Client: How does a small protein grip a site where greasy side chains lie among charged ones, beside a strand with backbone hydrogen bonds to offer? My target is a DUF2493 domain-containing protein from Bacillota, and I have a 94-residue minibinder.

Target: MQVVIVGSRDSRELTVDDLIQMIPLNCTRLISGGAEGVDQLARQAAETLGIPLTEYLPDYETYGRRAPLVRNSQIIAEADLVLAFWDMSSHGTAHTITECIRRRIPVKVIDLKQLHS

Starting binder: QKKNFLKNLPVNKQLRKMLMSEEELENFDEEEAESYFEVYSPSPESAAKIGFGLLDIFEKKVKKETKSEKLREAKLKAAESARKQVKEALEASQ

The predicted pose of the binder on its target:
Amino acid sequence: MQVVIVGSRDSRELTVDDLIQMIPLNCTRLISGGAEGVDQLARQAAETLGIPLTEYLPDYETYGRRAPLVRNSQIIAEADLVLAFWDMSSHGTAHTITECIRRRIPVKVIDLKQLHS
Amino acid sequence: QKKNFLKNLPVNKQLRKMLMSEEELENFDEEEAESYFEVYSPSPESAAKIGFGLLDIFEKKVKKETKSEKLREAKLKAAESARKQVKEALEASQ
Repeated sequence: MQVVIVGSRDSRELTVDDLIQMIPLNCTRLISGGAEGVDQLARQAAETLGIPLTEYLPDYETYGRRAPLVRNSQIIAEADLVLAFWDMSSHGTAHTITECIRRRIPVKVIDLKQLHS
Repeated sequence: QKKNFLKNLPVNKQLRKMLMSEEELENFDEEEAESYFEVYSPSPESAAKIGFGLLDIFEKKVKKETKSEKLREAKLKAAESARKQVKEALEASQ
């Protein structure tokens, strides 16, 4: 199965081990936005698990100011599951969760601020 | 396990209704309305906070972006129903 990792750029409470434990054992590829924070941890998780990572970077040259929105749609298009690490405030992550719900893409929302509480 | 403590708040039908366009709602199938949506948190209180947080953001979008008064009222009613379900689920977990 293909698993998308999305979340805020501030991931101080999330470790690579925490992320790996949430990734299903039948995961064959990780997908991320290639940004800092949670996306950086997705890269480390893919390396540790020995599985491919696909990164969707914003294409500002093609889409201008719409590039992050287009990138978010590209990220979830191939997902069998989305893991959304949300800090309760990120509008980008909330938007991605919204699109998963609308499009019937399986999504698990993880509370970044209370993961270790 | 703590990571699997509370897998869902069964509000996904209401959340979908809030997020749909008028055209999508015309084709809404109540029997196929559920989406796979789960909240992973260490407690029912944490899960409820995520649910309320999403509903807050979604309500603001509905109030700002939904031009039809009839459609806006229907979506806000779905939001009210979702909040009630989150609250009842939290109370039942105590």

Consultant: It has to cover the nonpolar surface while keeping polar groups satisfied. Your binder's second strand pairs with target V107 and V109, its first helix meets target I101, R102 and R104, and its third helix covers target W86 and M88. All structures and outcomes here are computed predictions, not measurements.

Client: The first step is N4I, at a binder loop position with no steady hold on the target. Does it impair predicted binding?

Consultant: No, it improves predicted binding and becomes the running best. I4 makes no steady contact either, but binder E32 now packs against target R104, and binder Y40 against target I110. The benefit may be indirect.

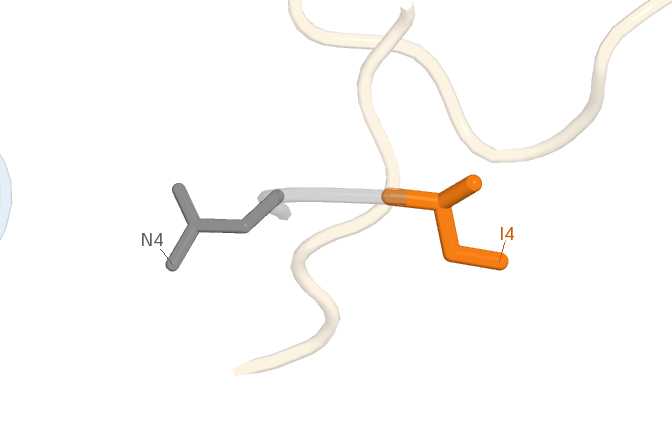
N4I, with the old binder laid onto the new pose and no target residue near enough to draw; close-ups show old side chains gray, new ones orange and target residues blue. Each close-up shows one of several predicted models, with close polar atoms joined by dashes; only those that persist from model to model count as bonds in the text.

Client: N27, in the binder's second helix, also lacks a lasting contact. Does N27D reduce the modelled affinity?

Consultant: Yes, modelled affinity falls, so the swap is set aside. D27 stays off the target too, and the contacts offer no explanation.

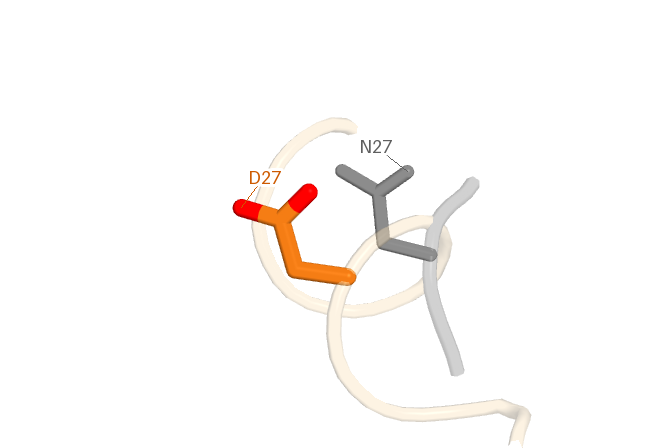
N27D, with no target residue close enough to draw.

Client: Binder R16 lies against target I101, R102 and R104, hydrogen-bonding to the backbone of I101 and R102. Binder I50 covers target W86, M88 and D111. Estimate whether R16A with I50V improves, impairs or maintains binding.

Consultant: Likely impairs. V50 keeps the same partners, while A16 only grazes target I101. Losing arginine's reach and hydrogen bonds is a plausible cost, though either swap could contribute.

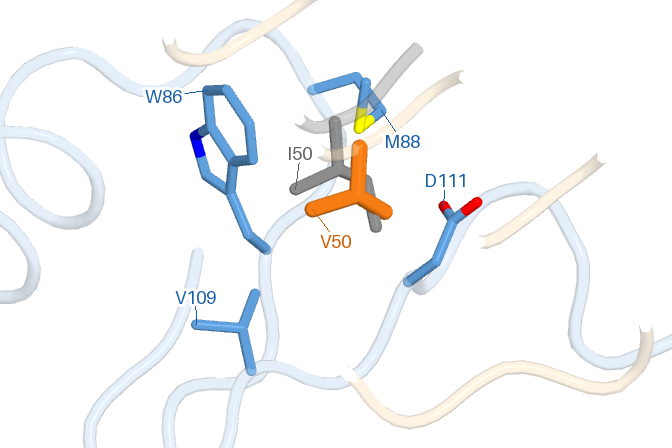
I50V with target W86, M88, V109 and D111.

Client: Now R16W replaces that same arginine, and F37M replaces a strand residue resting on target I101, V107 and V109. Is this variant expected to bind less well than the running best?

Consultant: Yes, less well, by prediction. M37 keeps those neighbours, but W16 loses the hydrogen bonds, and binder E24 loses its salt bridge to target R102. These polar losses may outweigh some new packing elsewhere.

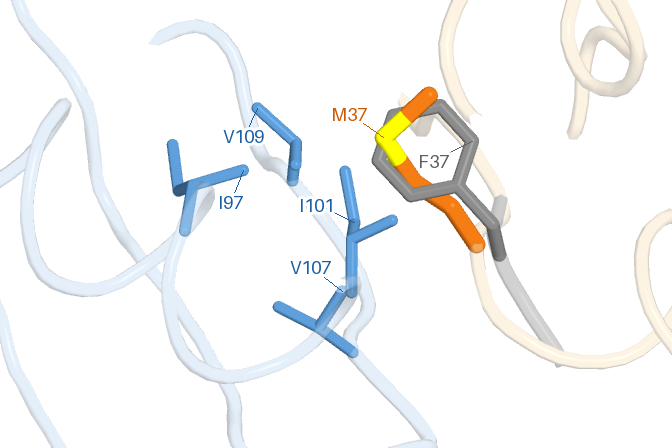
F37M with target I97, I101, V107 and V109.

Client: I57, in the binder's third helix, touches target W86 and A94. Would ordering I57A give me a better binder?

Consultant: No, a worse one is predicted. Alanine has no steady target contact and is probably too short to reach this nonpolar patch.

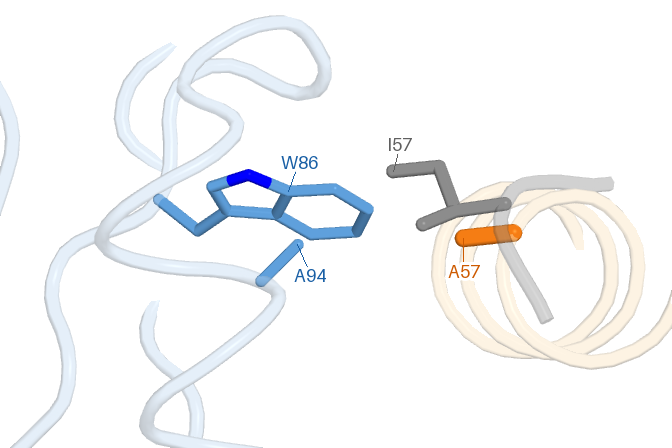
I57A with target W86 and A94.

Client: Take K7L, in the binder's first strand, together with N27D. Neither old residue steadily touches the target. Does the pair impair predicted binding?

Consultant: No, it improves predicted binding, and both join N4I in the running best. Neither new residue engages the target. Elsewhere, binder K2 gains a salt bridge to target D18, and binder Y40 and S41 pack against target M22 and D111 respectively, while the backbone pairing with target V107 is lost. Since N27D alone hurts, K7L seems to supply the gain, perhaps by adjusting the binder's fold.

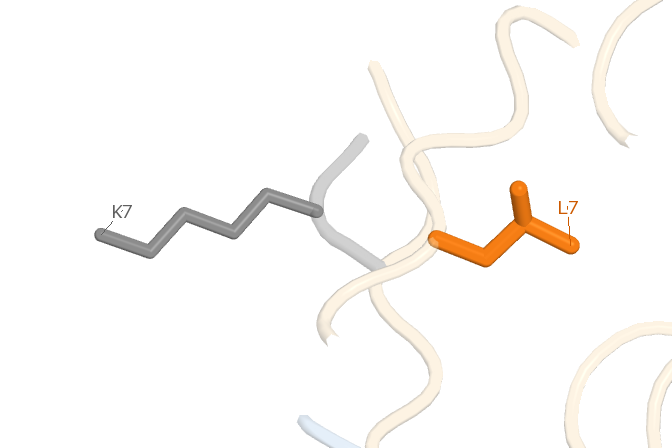
K7L, with the old binder laid onto the new pose and no target residue within drawing range.

Client: Binder N12 only brushes target I101, while binder F37 sits among target I97, I101, V107 and V109. Does N12R with F37I reduce the modelled affinity?

Consultant: Yes, it drops sharply in the model. R12 finds no steady partner, and I37 misses target I97. A branched side chain may fill this space less well than a ring, but the arginine could share the blame.

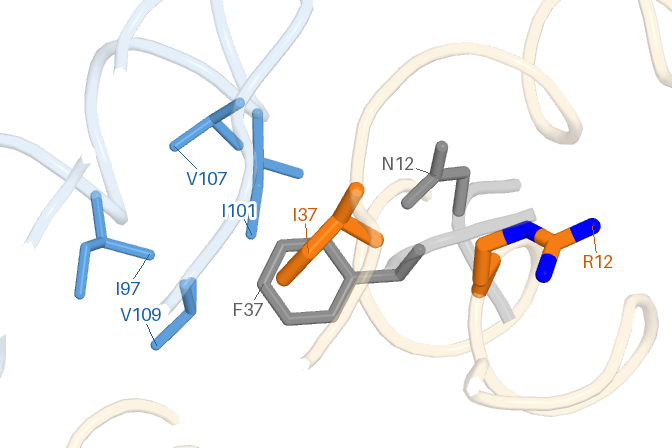
F37I and N12R with target I97, I101, V107 and V109.

Client: In the current running best, I57 rests against target W86. Estimate what I57A does to binding here.

Consultant: Likely impairs, this time severely. Alanine again loses touch with the target. The same direction in both backgrounds suggests that covering target W86 takes nonpolar bulk here.

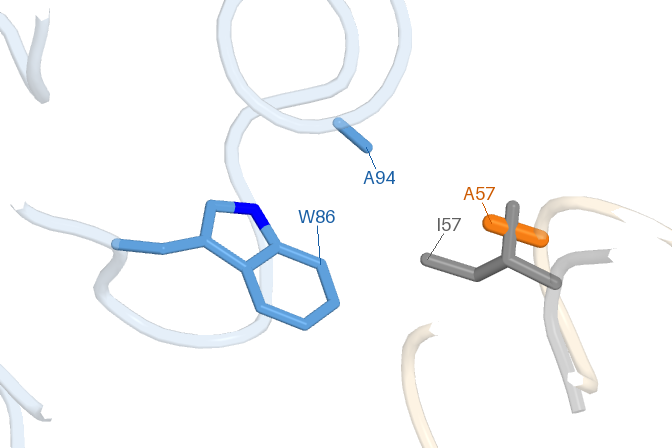
I57A beside target W86 and A94.

Client: Binder K2 has a salt bridge to target D18 and a hydrogen bond to target H116. Binder E38 lies against target K108 and pairs with the backbone of target V109. Should K2F with E38K bind less well than the running best?

Consultant: Yes, far less well in the prediction. F2 trades its polar contacts for packing against target M22 and L115. K38 still pairs through its backbone but leaves target K108, possibly because like charges repel. Either change could be responsible.

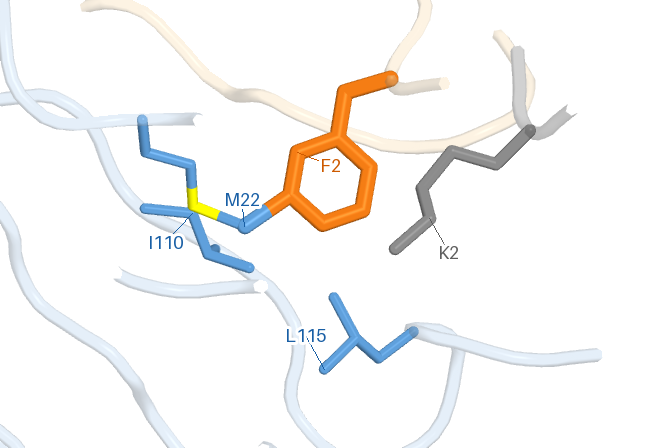
K2F, with the old binder laid onto the new pose, near target M22, I110 and L115.

Client: On the binder's pairing strand, V39 grazes target V109 and S41 hydrogen-bonds to target D111. Would ordering V39S with S41Y give me a better binder?

Consultant: No, a far worse one is expected. The variant cannot be placed reliably on the target, so its contacts are unknown. Serine might weaken the strand, or tyrosine might crowd a spot suited to a small polar group.

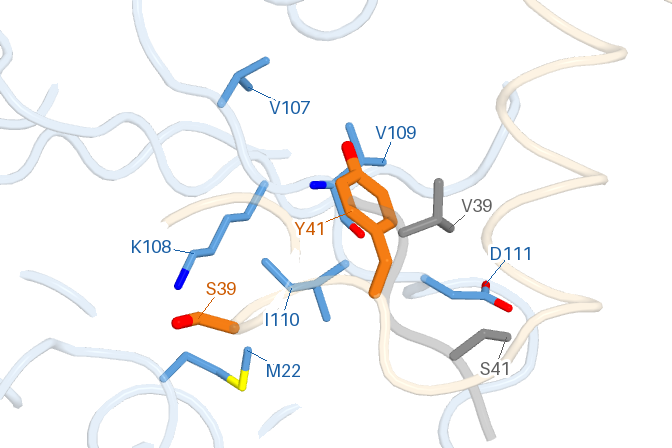
S41Y and V39S, laid onto the earlier design's pose, with target M22 and V107 through D111.

Client: Binder M18 has no steady target contact. Binder Y40 lies against target M22, K108 and I110 and pairs with the backbone of target V109 and D111. Does M18L with Y40E impair predicted binding?

Consultant: Yes, predicted binding is badly impaired. L18 stays off the target, E40 keeps only the backbone bond to target V109, and the pose shifts, parting binder S41 from target D111. Losing the ring is a likely cause, though this step does not isolate it.

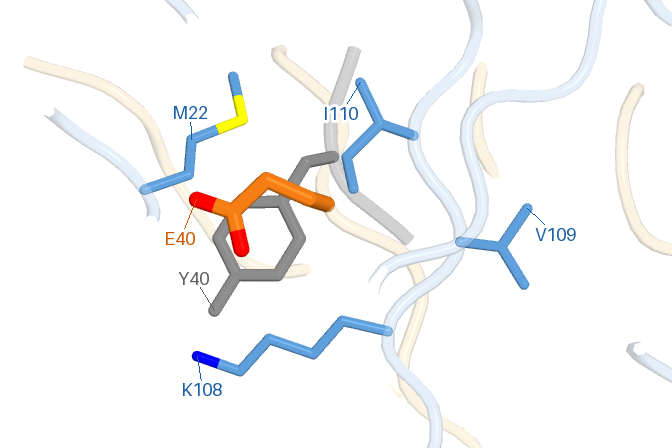
Y40E with target M22, K108, V109 and I110.

Client: Binder R16 now leans on target I101 and R104, close to the latter's like charge. Does R16P reduce the computed affinity?

Consultant: Yes, computed affinity falls. P16 touches only target I101, and binder E32 loses its salt bridge to target R104. Proline's short reach and tendency to disrupt helices probably outweigh any relief from repulsion.

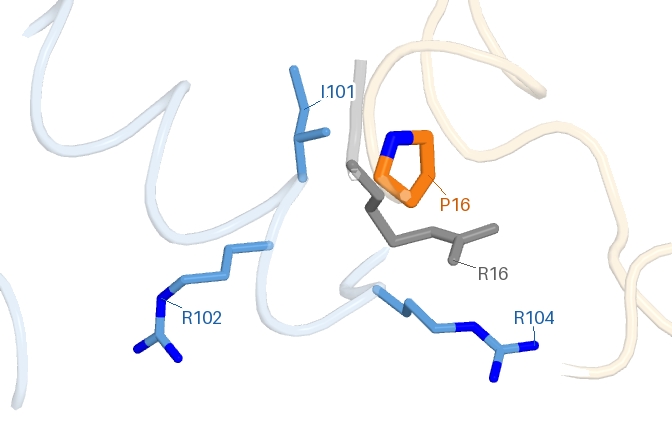
R16P with target I101, R102 and R104.

Client: Y40F alters the binder's ring beside target M22, K108 and I110, and F58R replaces the one against target T98 and I101. Estimate whether the pair improves, impairs or maintains binding.

Consultant: Likely impairs, and greatly, with no trustworthy pose to inspect. Putting a charge against target I101 seems more disruptive than removing a hydroxyl, but the two effects cannot be separated.

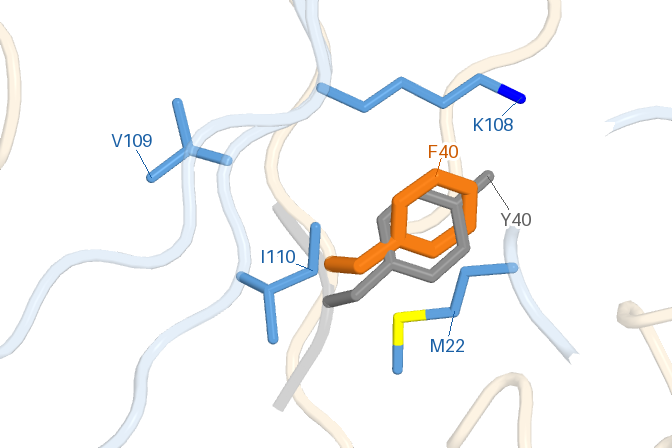
Y40F with target M22, K108, V109 and I110.

Client: Binder E38 and Y40 both touch target K108, with Y40 also reaching target M22 and I110. Is E38I with Y40T expected to bind less well than the running best?

Consultant: Yes, far less well, by prediction. I38 still touches target K108, but T40 retains only a backbone bond to target V109. Both new residues favor strands, so that preference seems insufficient. As with Y40E, the missing ring is a suspect.

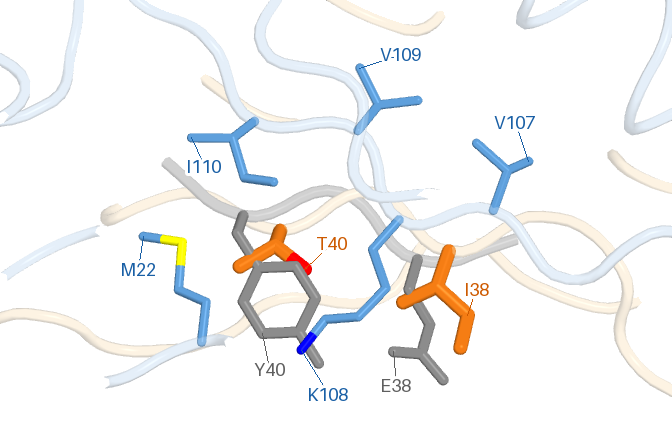
Y40T and E38I with target M22 and V107 through I110.

Client: Binder L19 nestles against target T98, I101 and R102, and binder I50 against target W86, M88 and D111. Would ordering L19Y with I50R give me a better binder?

Consultant: No, the prediction is a far worse binder, without a dependable pose. Tyrosine may be too large for leucine's place, or arginine may bury a charge against target W86 and M88.

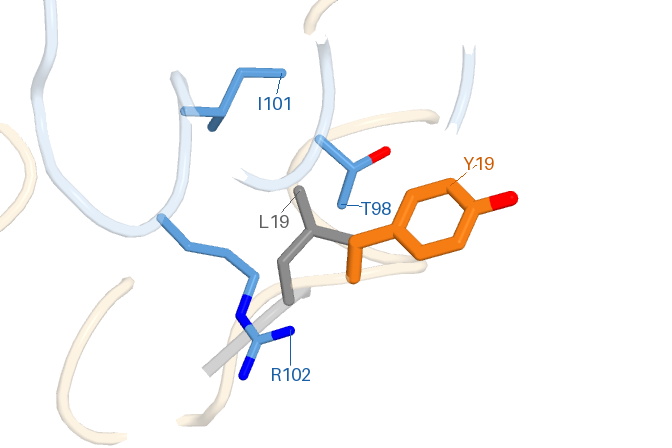
L19Y with target T98, I101 and R102.

Client: Consider R16W alone, replacing the binder's arginine against target I101 and R104. Does it impair predicted binding?

Consultant: Yes, predicted binding suffers greatly. W16 touches the same residues and binder Y36 even gains contacts, so the contacts do not explain the loss. With alanine and proline also in losing variants, the position may prefer a long, flexible, polar side chain.

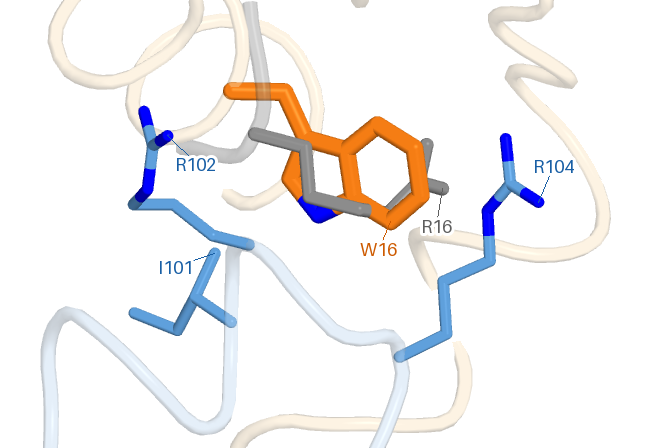
R16W with target I101, R102 and R104.

Client: L9, in the binder's first strand, makes no lasting target contact. Does L9K reduce the modelled affinity?

Consultant: Yes, modelled affinity falls steeply. K9 stays off the target, but binder K2 loses its salt bridge to target D18, and binder R16 leaves target R104. Leucine may support the binder's own core, where a charge would be unwelcome.

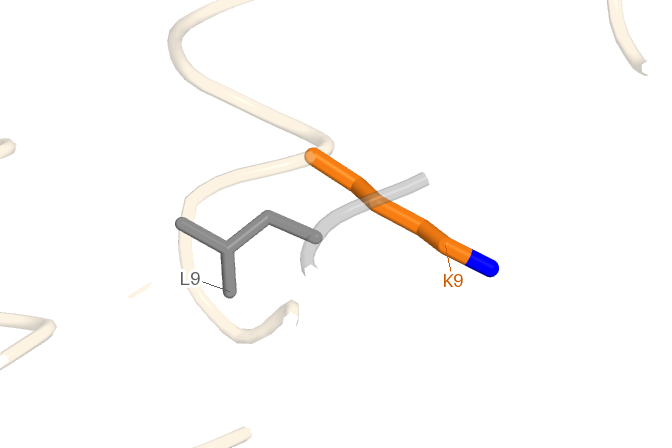
L9K, with no target residue near enough to show.

Client: Binder P42, in the loop after the pairing strand, touches target D111, Q114 and L115. Binder L54, in the third helix, touches target W86 and I97. Estimate whether P42H with L54V improves, impairs or maintains binding.

Consultant: Likely improves, by a large margin, and both enter the running best. H42 lies against target Q114, H116 and S117 and forms a backbone hydrogen bond with target L115. V54 keeps only target W86, while binder I57 regains target A94. Replacing proline frees the backbone and supplies an amide hydrogen, which may help engage the target's tail, but neither swap can take sole credit.

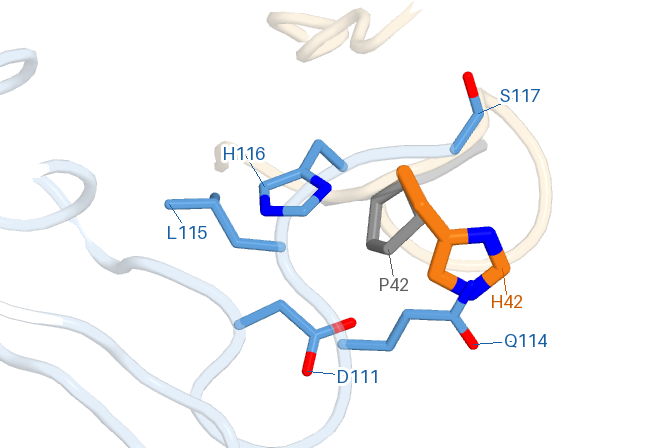
P42H with target D111, Q114, L115, H116 and S117.

Client: K49, in the binder's third helix, just skims target M88. Is K49Y expected to bind less well than the running best?

Consultant: Yes, far less well in the model, and no reliable pose emerges. So light a contact does not explain so large a loss.

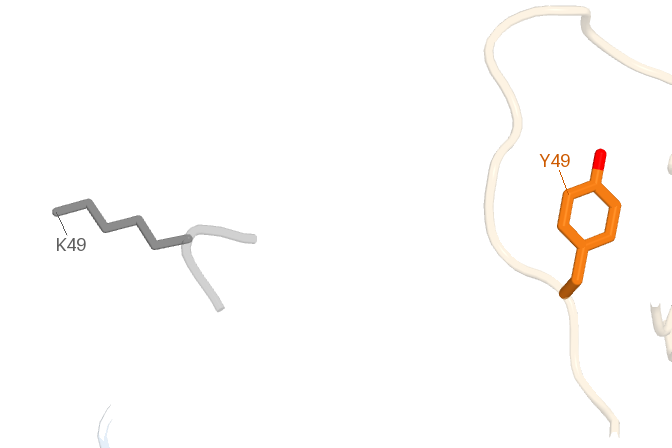
K49Y, laid onto the earlier design's pose, with no target residue close enough to draw.

Client: Which design comes out best overall?

Consultant: The one carrying N4I, K7L, N27D, P42H and L54V. It is predicted to bind far better than the start, and its interface is modelled with confidence.

Final binder: QKKIFLLNLPVNKQLRKMLMSEEELEDFDEEEAESYFEVYSHSPESAAKIGFGVLDIFEKKVKKETKSEKLREAKLKAAESARKQVKEALEASQ

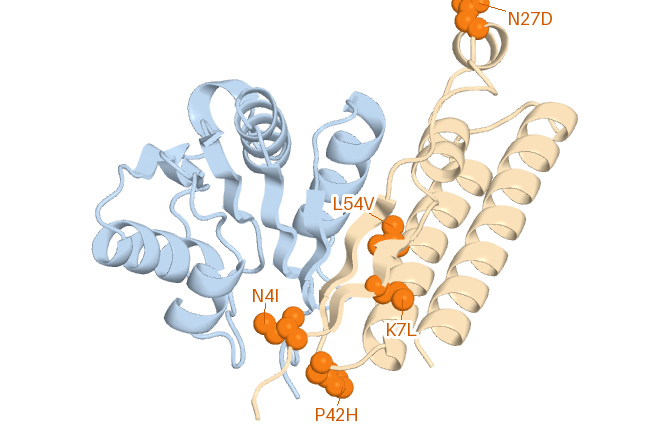
The whole final complex, with the target pale blue, the binder pale orange and side chains that differ from the start as orange spheres.

Client: So what does this target want from a binder?

Consultant: The predictions favor a strand paired with the backbone of target V109 and D111. On it they favor aromatic rings at binder F37 and Y40, an acidic E38 beside target K108, and a small polar S41 beside target D111, although these preferences all come from paired swaps.

Around the strand they favor nonpolar cover: binder L15, L19 and F58 around target I101, and binder I50, V54 and I57 over target W86, with I57 the best supported. At the rim they favor keeping arginine at binder position 16, with binder E32 forming a salt bridge to target R104. In the best model, binder H42 and K2 through I4 also hold the target's tail, between Q114 and S117.

The predictions argue against shortening binder I57, removing the strand's rings, putting charges into nonpolar positions, or placing bulky aromatics at binder R16 or K49. They also call for care away from the interface, where they favor leucine at binder positions 7 and 9 even though neither steadily touches the target.